Engineer: An arginine stands out on a helix of our target, the rhodanese domain-containing protein of Candidatus Thiomargarita nelsonii. The binder is a nanobody.

The target sequence is: MSKFCQRVVVLFLFASITACGGVKSDDLPEKQRTVLGLYLTAQEAYKLAKKGGNKIMFDVRTPAEAEKGSPRFAINVPILIREKEDNRVVFNTKFVPTIKEKLKKKGLNEQSVIIMISNEGKRSARAVNTLAKKEYQKVYNVVEGFIGWKKKNLPLSD

The starting binder is: QVQLQESGGGLVQAGGSLRLSCAASRSTSNIDETNWYRQPPGMQRELVATIFSNGVTDYADSVKGRFTISRDRARNTVYLQMNSLKPEDTGVYYCNAERLSGRSGRDLDYWGQGTQVTVSS

Backbone model:
Amino acid sequence: MSKFCQRVVVLFLFASITACGGVKSDDLPEKQRTVLGLYLTAQEAYKLAKKGGNKIMFDVRTPAEAEKGSPRFAINVPILIREKEDNRVVFNTKFVPTIKEKLKKKGLNEQSVIIMISNEGKRSARAVNTLAKKEYQKVYNVVEGFIGWKKKNLPLSD
Amino acid sequence: QVQLQESGGGLVQAGGSLRLSCAASRSTSNIDETNWYRQPPGMQRELVATIFSNGVTDYADSVKGRFTISRDRARNTVYLQMNSLKPEDTGVYYCNAERLSGRSGRDLDYWGQGTQVTVSS
């Protein structure tokens, strides 16, 4: 799907910046697309989150999914939650306030690089678009999701 | 398996209204969200409106204030009320229902066949 050109450019800060064939919206199924058009492979997300600094990764899957295994460096903030009363899966109306709280605790803000990962890139695309409506501009969707993360044997959280 | 059938499309003059229906063949109690997409001529399909199982709704900016998504659980039907229609709203409208697995497996989703909406100037 995506090329490693961006990773090579990141590893060599002063390498000539060329138009690499990164993941583009037109190459994705519609449910993985975001209004910001910013995408990462699972490998790219891992390397970016590992650098730390002005970056943060959120796992937007349910807490139950995250407990069974989650990407290393990700903080679980679910976009959908399971209601106790009838066990249905519903939209988490506290999603944006919770993201803001987690950013603040890390000394980050709306201008920070935010990486969203879900199971297969769909819920995370929704999460990106939710933040975009609140004027966030540097929010990336991990298009391969946690399925891709595991397929590449990337590190998990304990 | 859930089968979705759209209806209510047609030809309408600009400024007019249409109501689309998406009828499901079975109970949708385990469906987490229902979406309307549209495919304008020569363009890729785009999300128009969403209704979640808890009744929360969301809209594309291009249709906000003009379109309303709603649900009748007794009839297993989701509606899209389209008011103040513009020629830009022309396209094939698709109903989509999604059930999240809640596990590492793939989510399940279902698509209707689509219904044509043509808005003449």

Analyst: That is the target's Arg126, in a region rich in arginine and lysine. Numbering runs sequentially along each chain, without any antibody scheme. Every structure and effect here is computed, by comparing predicted interfaces, and none is measured. We judge each variant against the template, meaning the best design so far.

Engineer: With alanine in place of Ser53 and tyrosine in place of Asp58, both in CDR2, does the binder attach better than before?

Analyst: No, it is predicted to attach less well. The binder loses a small polar side chain and a negative charge, but neither design settles into a reliable pose, so contacts cannot explain the result.

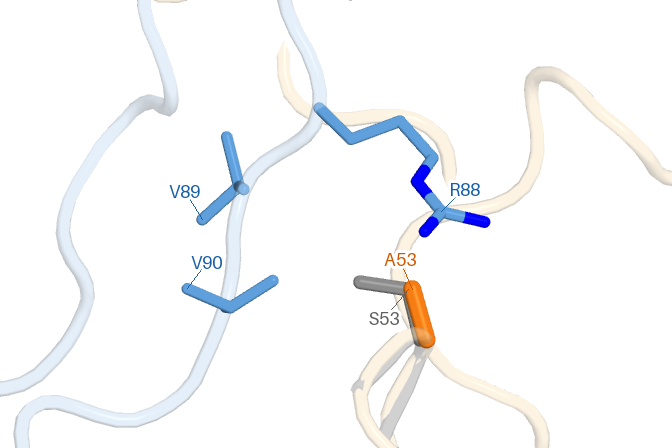
Alanine in place of Ser53 near target Arg88, Val89 and Val90, with the old side chain gray, the new one orange and target residues blue. Each close-up shows one of several predicted models, with close polar atoms joined by dashes; some don't hold up in repeat predictions, and the text doesn't count them.

Engineer: Do glycine in place of Ser104 and proline in place of Asp107 give better affinity than the template has?

Analyst: No, poorer predicted affinity. Glycine loosens a backbone and proline restricts it, so CDR3 may change shape, but both poses are too uncertain to tell.

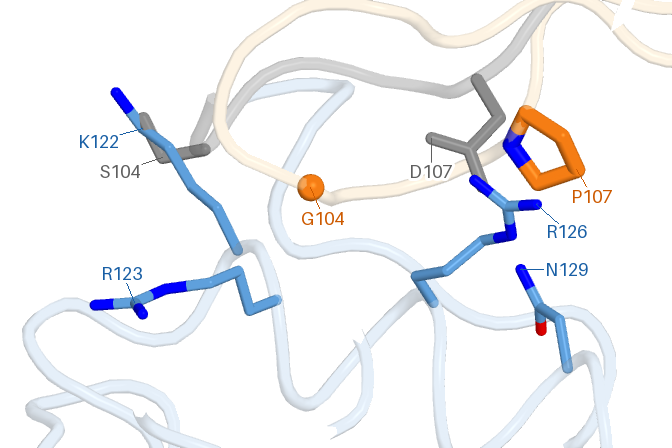
Glycine in place of Ser104 and proline in place of Asp107, with the old binder laid onto the new pose near target Lys122, Arg123 and Arg126.

Engineer: What happens to complex formation with aspartate in place of Glu33 in CDR1 and methionine in place of Asn54 in CDR2?

Analyst: It is predicted to be disfavoured. One replacement shortens an acid and the other trades an amide for a hydrophobic chain. Again there are no dependable contacts to interpret.

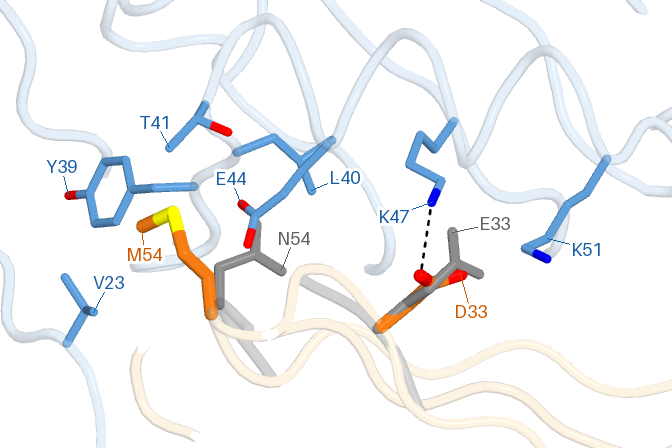
Aspartate in place of Glu33 and methionine in place of Asn54, with the old binder laid onto the new pose near target Tyr39, Glu44 and Lys47.

Engineer: Is binding impaired by lysine in place of Asn54 and arginine in place of Asp58?

Analyst: Yes, modelled binding is impaired, and the starting design remains the template. A more positive CDR2 might suit a basic target poorly, though without a trustworthy pose that is conjecture.

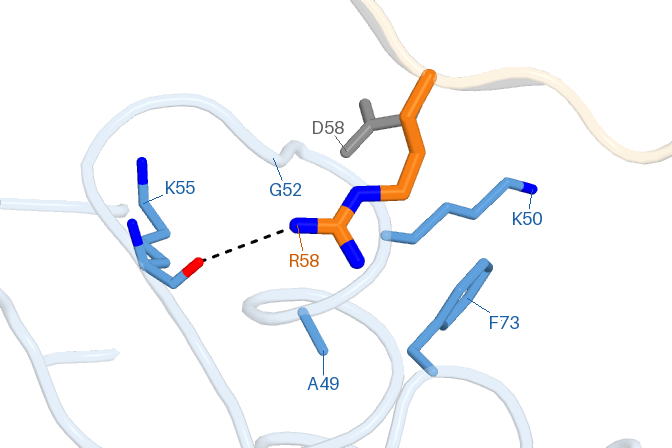
Arginine in place of Asp58, with the old binder laid onto the new pose near target Lys50, Lys55 and Phe73.

Engineer: If asparagine in place of Ser29 and serine in place of Gly102 were the only differences, would binding remain the same?

Analyst: No, it is predicted to increase greatly, and this becomes the template. The binder now takes up a well-defined position. Its Asn29, in CDR1, grazes target Arg88, and its Ser102, in CDR3, just reaches target Arg82. Such light contacts hardly explain the gain. Serine might restrain the loop more than glycine does, but neither replacement can be credited alone.

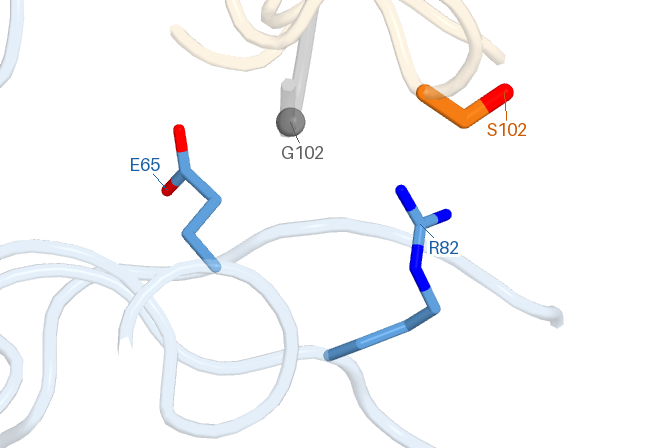
Serine in place of Gly102, near target Glu65 and Arg82.

Engineer: Which way does binding move with lysine in place of Gly105 and glutamate in place of Asp107?

Analyst: Steeply downward, in the prediction. In the template's CDR3, the Gly105 backbone hydrogen-bonds to target Arg123. Binder Asp107 forms a salt bridge with that arginine and rests against target Lys122, despite the like charge of target Glu120 nearby. The variant has no reliable pose. Lysine may crowd or repel the arginine, or glutamate may carry its charge too far out.

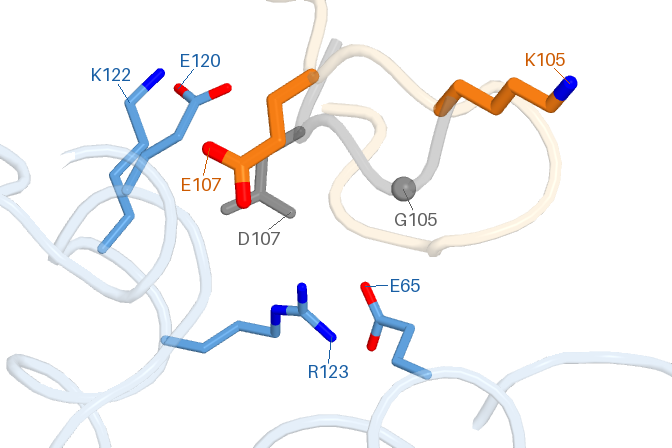
Lysine in place of Gly105 and glutamate in place of Asp107, near target Glu120, Lys122 and Arg123.

Engineer: Does the binder attach better with methionine in place of Leu100?

Analyst: No, it is expected to attach far less well. Leu100, in CDR3, lies against target Arg123, and with methionine the whole placement becomes uncertain. Both side chains are hydrophobic, so leucine's branched, less flexible shape may be what matters.

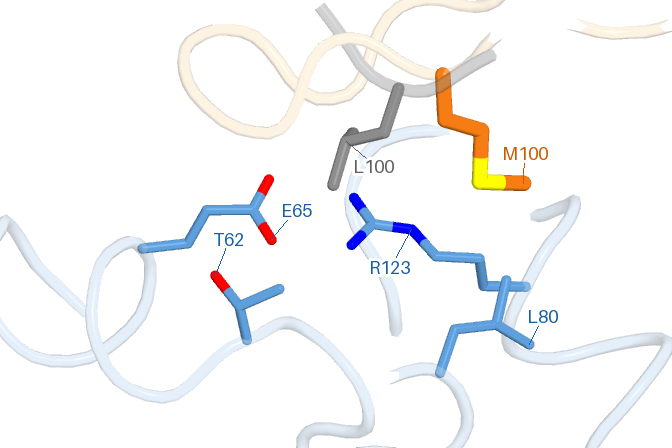
Methionine in place of Leu100, near target Thr62, Glu65, Leu80 and Arg123.

Engineer: Do asparagine in place of Asp107 and leucine in place of Asp109 improve on the template's affinity?

Analyst: No, computed affinity is much poorer, so the template stays. Its Asp107 pairs with target Arg123, while its Asp109 brushes target Lys31 and Lys122. With both acids gone, no clear pose remains. These basic neighbours plausibly favour negative charge on CDR3, although the replacements cannot be separated.

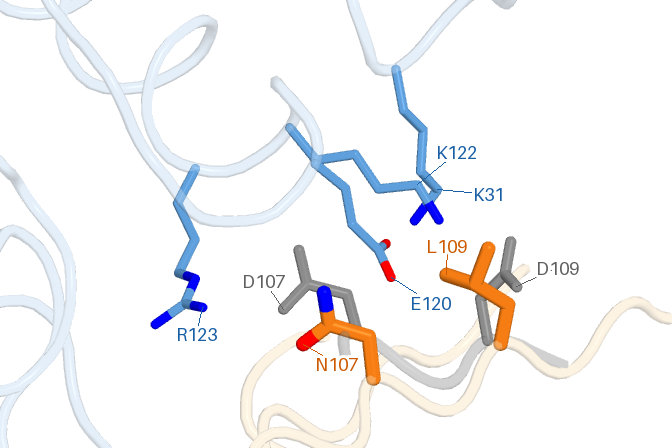
Asparagine in place of Asp107 and leucine in place of Asp109, with the variant laid onto the earlier pose near target Lys31, Lys122 and Arg123.

Engineer: What do you predict for complex formation with tyrosine in place of Asp32, in CDR1?

Analyst: It is predicted to be favoured, and the tyrosine is carried forward. Aspartate touches target Val89, whereas tyrosine lies against both Val89 and Leu80. An aromatic ring probably suits these hydrophobic strand residues better than a carboxylate does. Elsewhere, binder Asp107 gains backbone hydrogen bonds to target Glu120 and Lys122, though binder Lys64 also approaches the like charge of target Lys133.

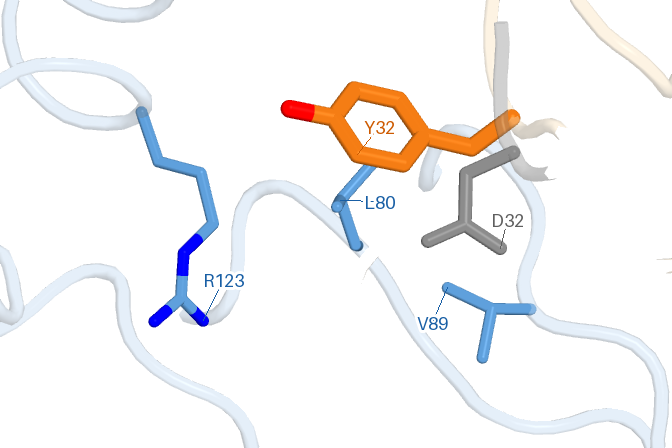
Tyrosine in place of Asp32, near target Leu80, Val89 and Arg123.

Engineer: Is binding impaired by asparagine in place of Thr28 in CDR1 and alanine in place of Glu98 in CDR3?

Analyst: Not at all; predicted binding is greatly enhanced, and both enter the template. Position 28 has no lasting target contact before or after. Glu98 forms a salt bridge with target Lys31, which alanine only skims, so the gain comes despite a lost charge pair. Meanwhile, binder Asn29 gains contact with target Asn87 and a backbone-to-backbone hydrogen bond with target Val89, and binder Asn30 hydrogen-bonds to target Arg82. CDR1 seems better seated, through either replacement or both.

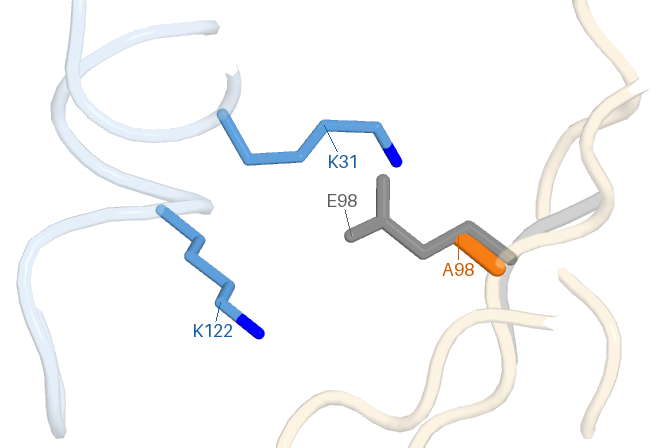
Alanine in place of Glu98, near target Lys31 and Lys122.

Engineer: In which direction does binding go with isoleucine in place of Thr34 in CDR1 and aspartate in place of Gly55 in CDR2?

Analyst: It is predicted to go upward, making this the template. Neither position holds a steady contact with the target in either design, so the contacts leave this gain unexplained.

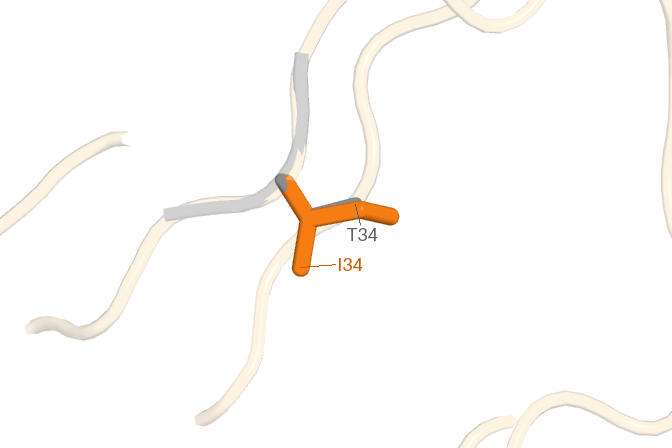
Isoleucine in place of Thr34, with no target residue close enough to be drawn.

Engineer: With aspartate in place of Tyr32 as the only difference, would binding stay the same?

Analyst: No, modelled binding falls sharply, so tyrosine stays. Aspartate still touches target Leu80 but loses Val89. Binder Asn29 also loses its contacts with target Asn87 and Arg88 and its backbone bond to Val89, while binder Gln44 gains a contact with target Arg33. The ring appears both to cover the hydrophobic patch and to hold neighbouring CDR1 residues against the strand.

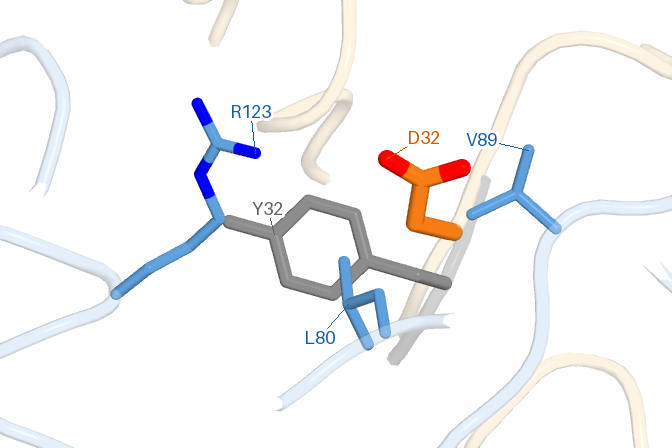
Aspartate in place of Tyr32, near target Leu80, Val89 and Arg123.

Engineer: With threonine in place of Ser104, does the binder attach better?

Analyst: No, it is predicted to attach about as before, and the template is unchanged. Either side chain in this CDR3 position only grazes target Asn119, so the extra methyl group probably has little to act on. Binder Glu33 loses its salt bridge to target Lys31 at no evident cost.

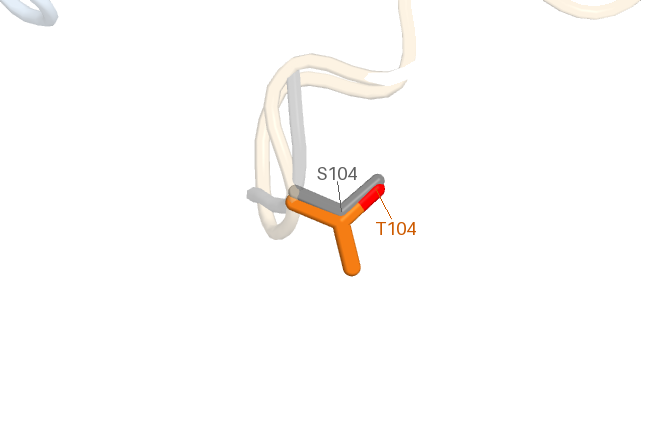
Threonine in place of Ser104, with no target residue close enough to be drawn.

Engineer: Do glutamate in place of Phe52 in CDR2 and aspartate in place of Asn96 in CDR3 give better affinity?

Analyst: No, predicted affinity is poorer, and neither is kept. Phe52 lies against target Phe91 and Arg126; glutamate still touches Phe91 and forms a salt bridge with the arginine. At binder position 96, a hydrogen bond to target Lys31 becomes a salt bridge. However, binder Asn35 and Thr50 lose their hydrogen bonds to Arg126, and binder Glu33 loses its bridge to Lys31. The new acids may displace existing partners, at a cost that added packing elsewhere on target Phe91 and Leu80 does not repay.

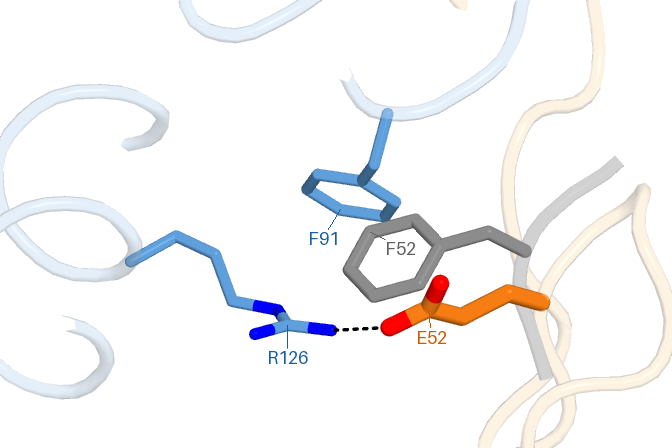
Glutamate in place of Phe52, near target Phe91 and Arg126.

Engineer: How does complex formation fare with glutamine in place of Asn35 in CDR1 and tryptophan in place of Asp107?

Analyst: It is predicted to be strongly disfavoured, so the template stands. Asn35 hydrogen-bonds to target Arg126, but the longer glutamine bonds to target Lys31 instead, and binder Thr50 and Asp58 also lose hold of Arg126. Tryptophan lies against target Lys31 and Lys122 and keeps the backbone bond to Glu120, but gives up the one to Lys122 and the salt bridge with Arg123. Disruption around either arginine could account for the drop.

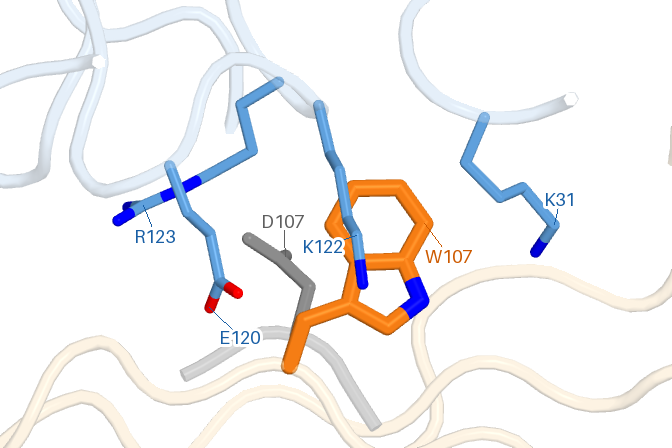
Tryptophan in place of Asp107, near target Lys31, Glu120, Lys122 and Arg123.

Engineer: Which design comes out best overall?

Analyst: The one carrying Asn28, Asn29, Tyr32, Ile34, Asp55, Ala98 and Ser102. It is predicted to bind far better than the start, with a confidently modelled interface.

Its sequence is: QVQLQESGGGLVQAGGSLRLSCAASRSNNNIYEINWYRQPPGMQRELVATIFSNDVTDYADSVKGRFTISRDRARNTVYLQMNSLKPEDTGVYYCNAARLSSRSGRDLDYWGQGTQVTVSS

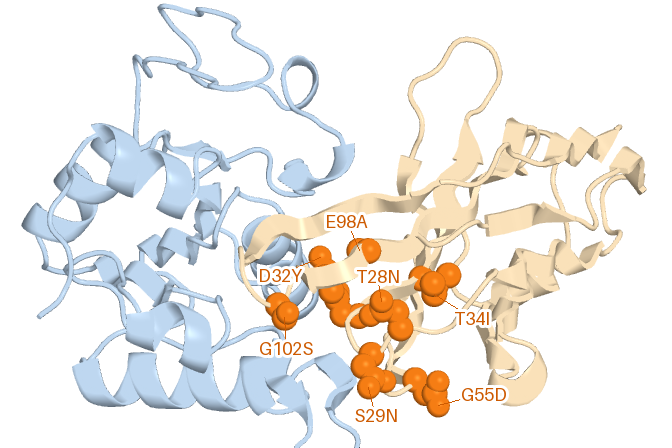
The whole final complex, with the target pale blue, the binder pale orange and side chains that differ from the start as orange spheres.

Engineer: So what does this target want from a binder?

Analyst: The predictions favour tyrosine over aspartate at binder position 32, covering target Leu80 and Val89, with binder Asn29 pairing backbones with that valine. Around target Arg126, they favour a mixture on the binder: acids at 33 and 58, short hydrogen-bonding side chains at 35 and 50, and an aromatic ring at 52 that also meets target Phe91. In CDR3, they favour keeping Leu100, along with Gly105 and Asp107 beside target Arg123, and Asp109 near target Lys31 and Lys122.

They argue against methionine at 100 and against stripping CDR3 of those aspartates. Every variant replacing Asp107 fares worse, though always alongside another replacement. Nor do they reward acids everywhere on this basic surface: the variant losing Glu98 improves, while the one adding acids at 52 and 96 declines. Avoid seeking a new salt bridge at the expense of the hydrogen bonds already surrounding target Arg126.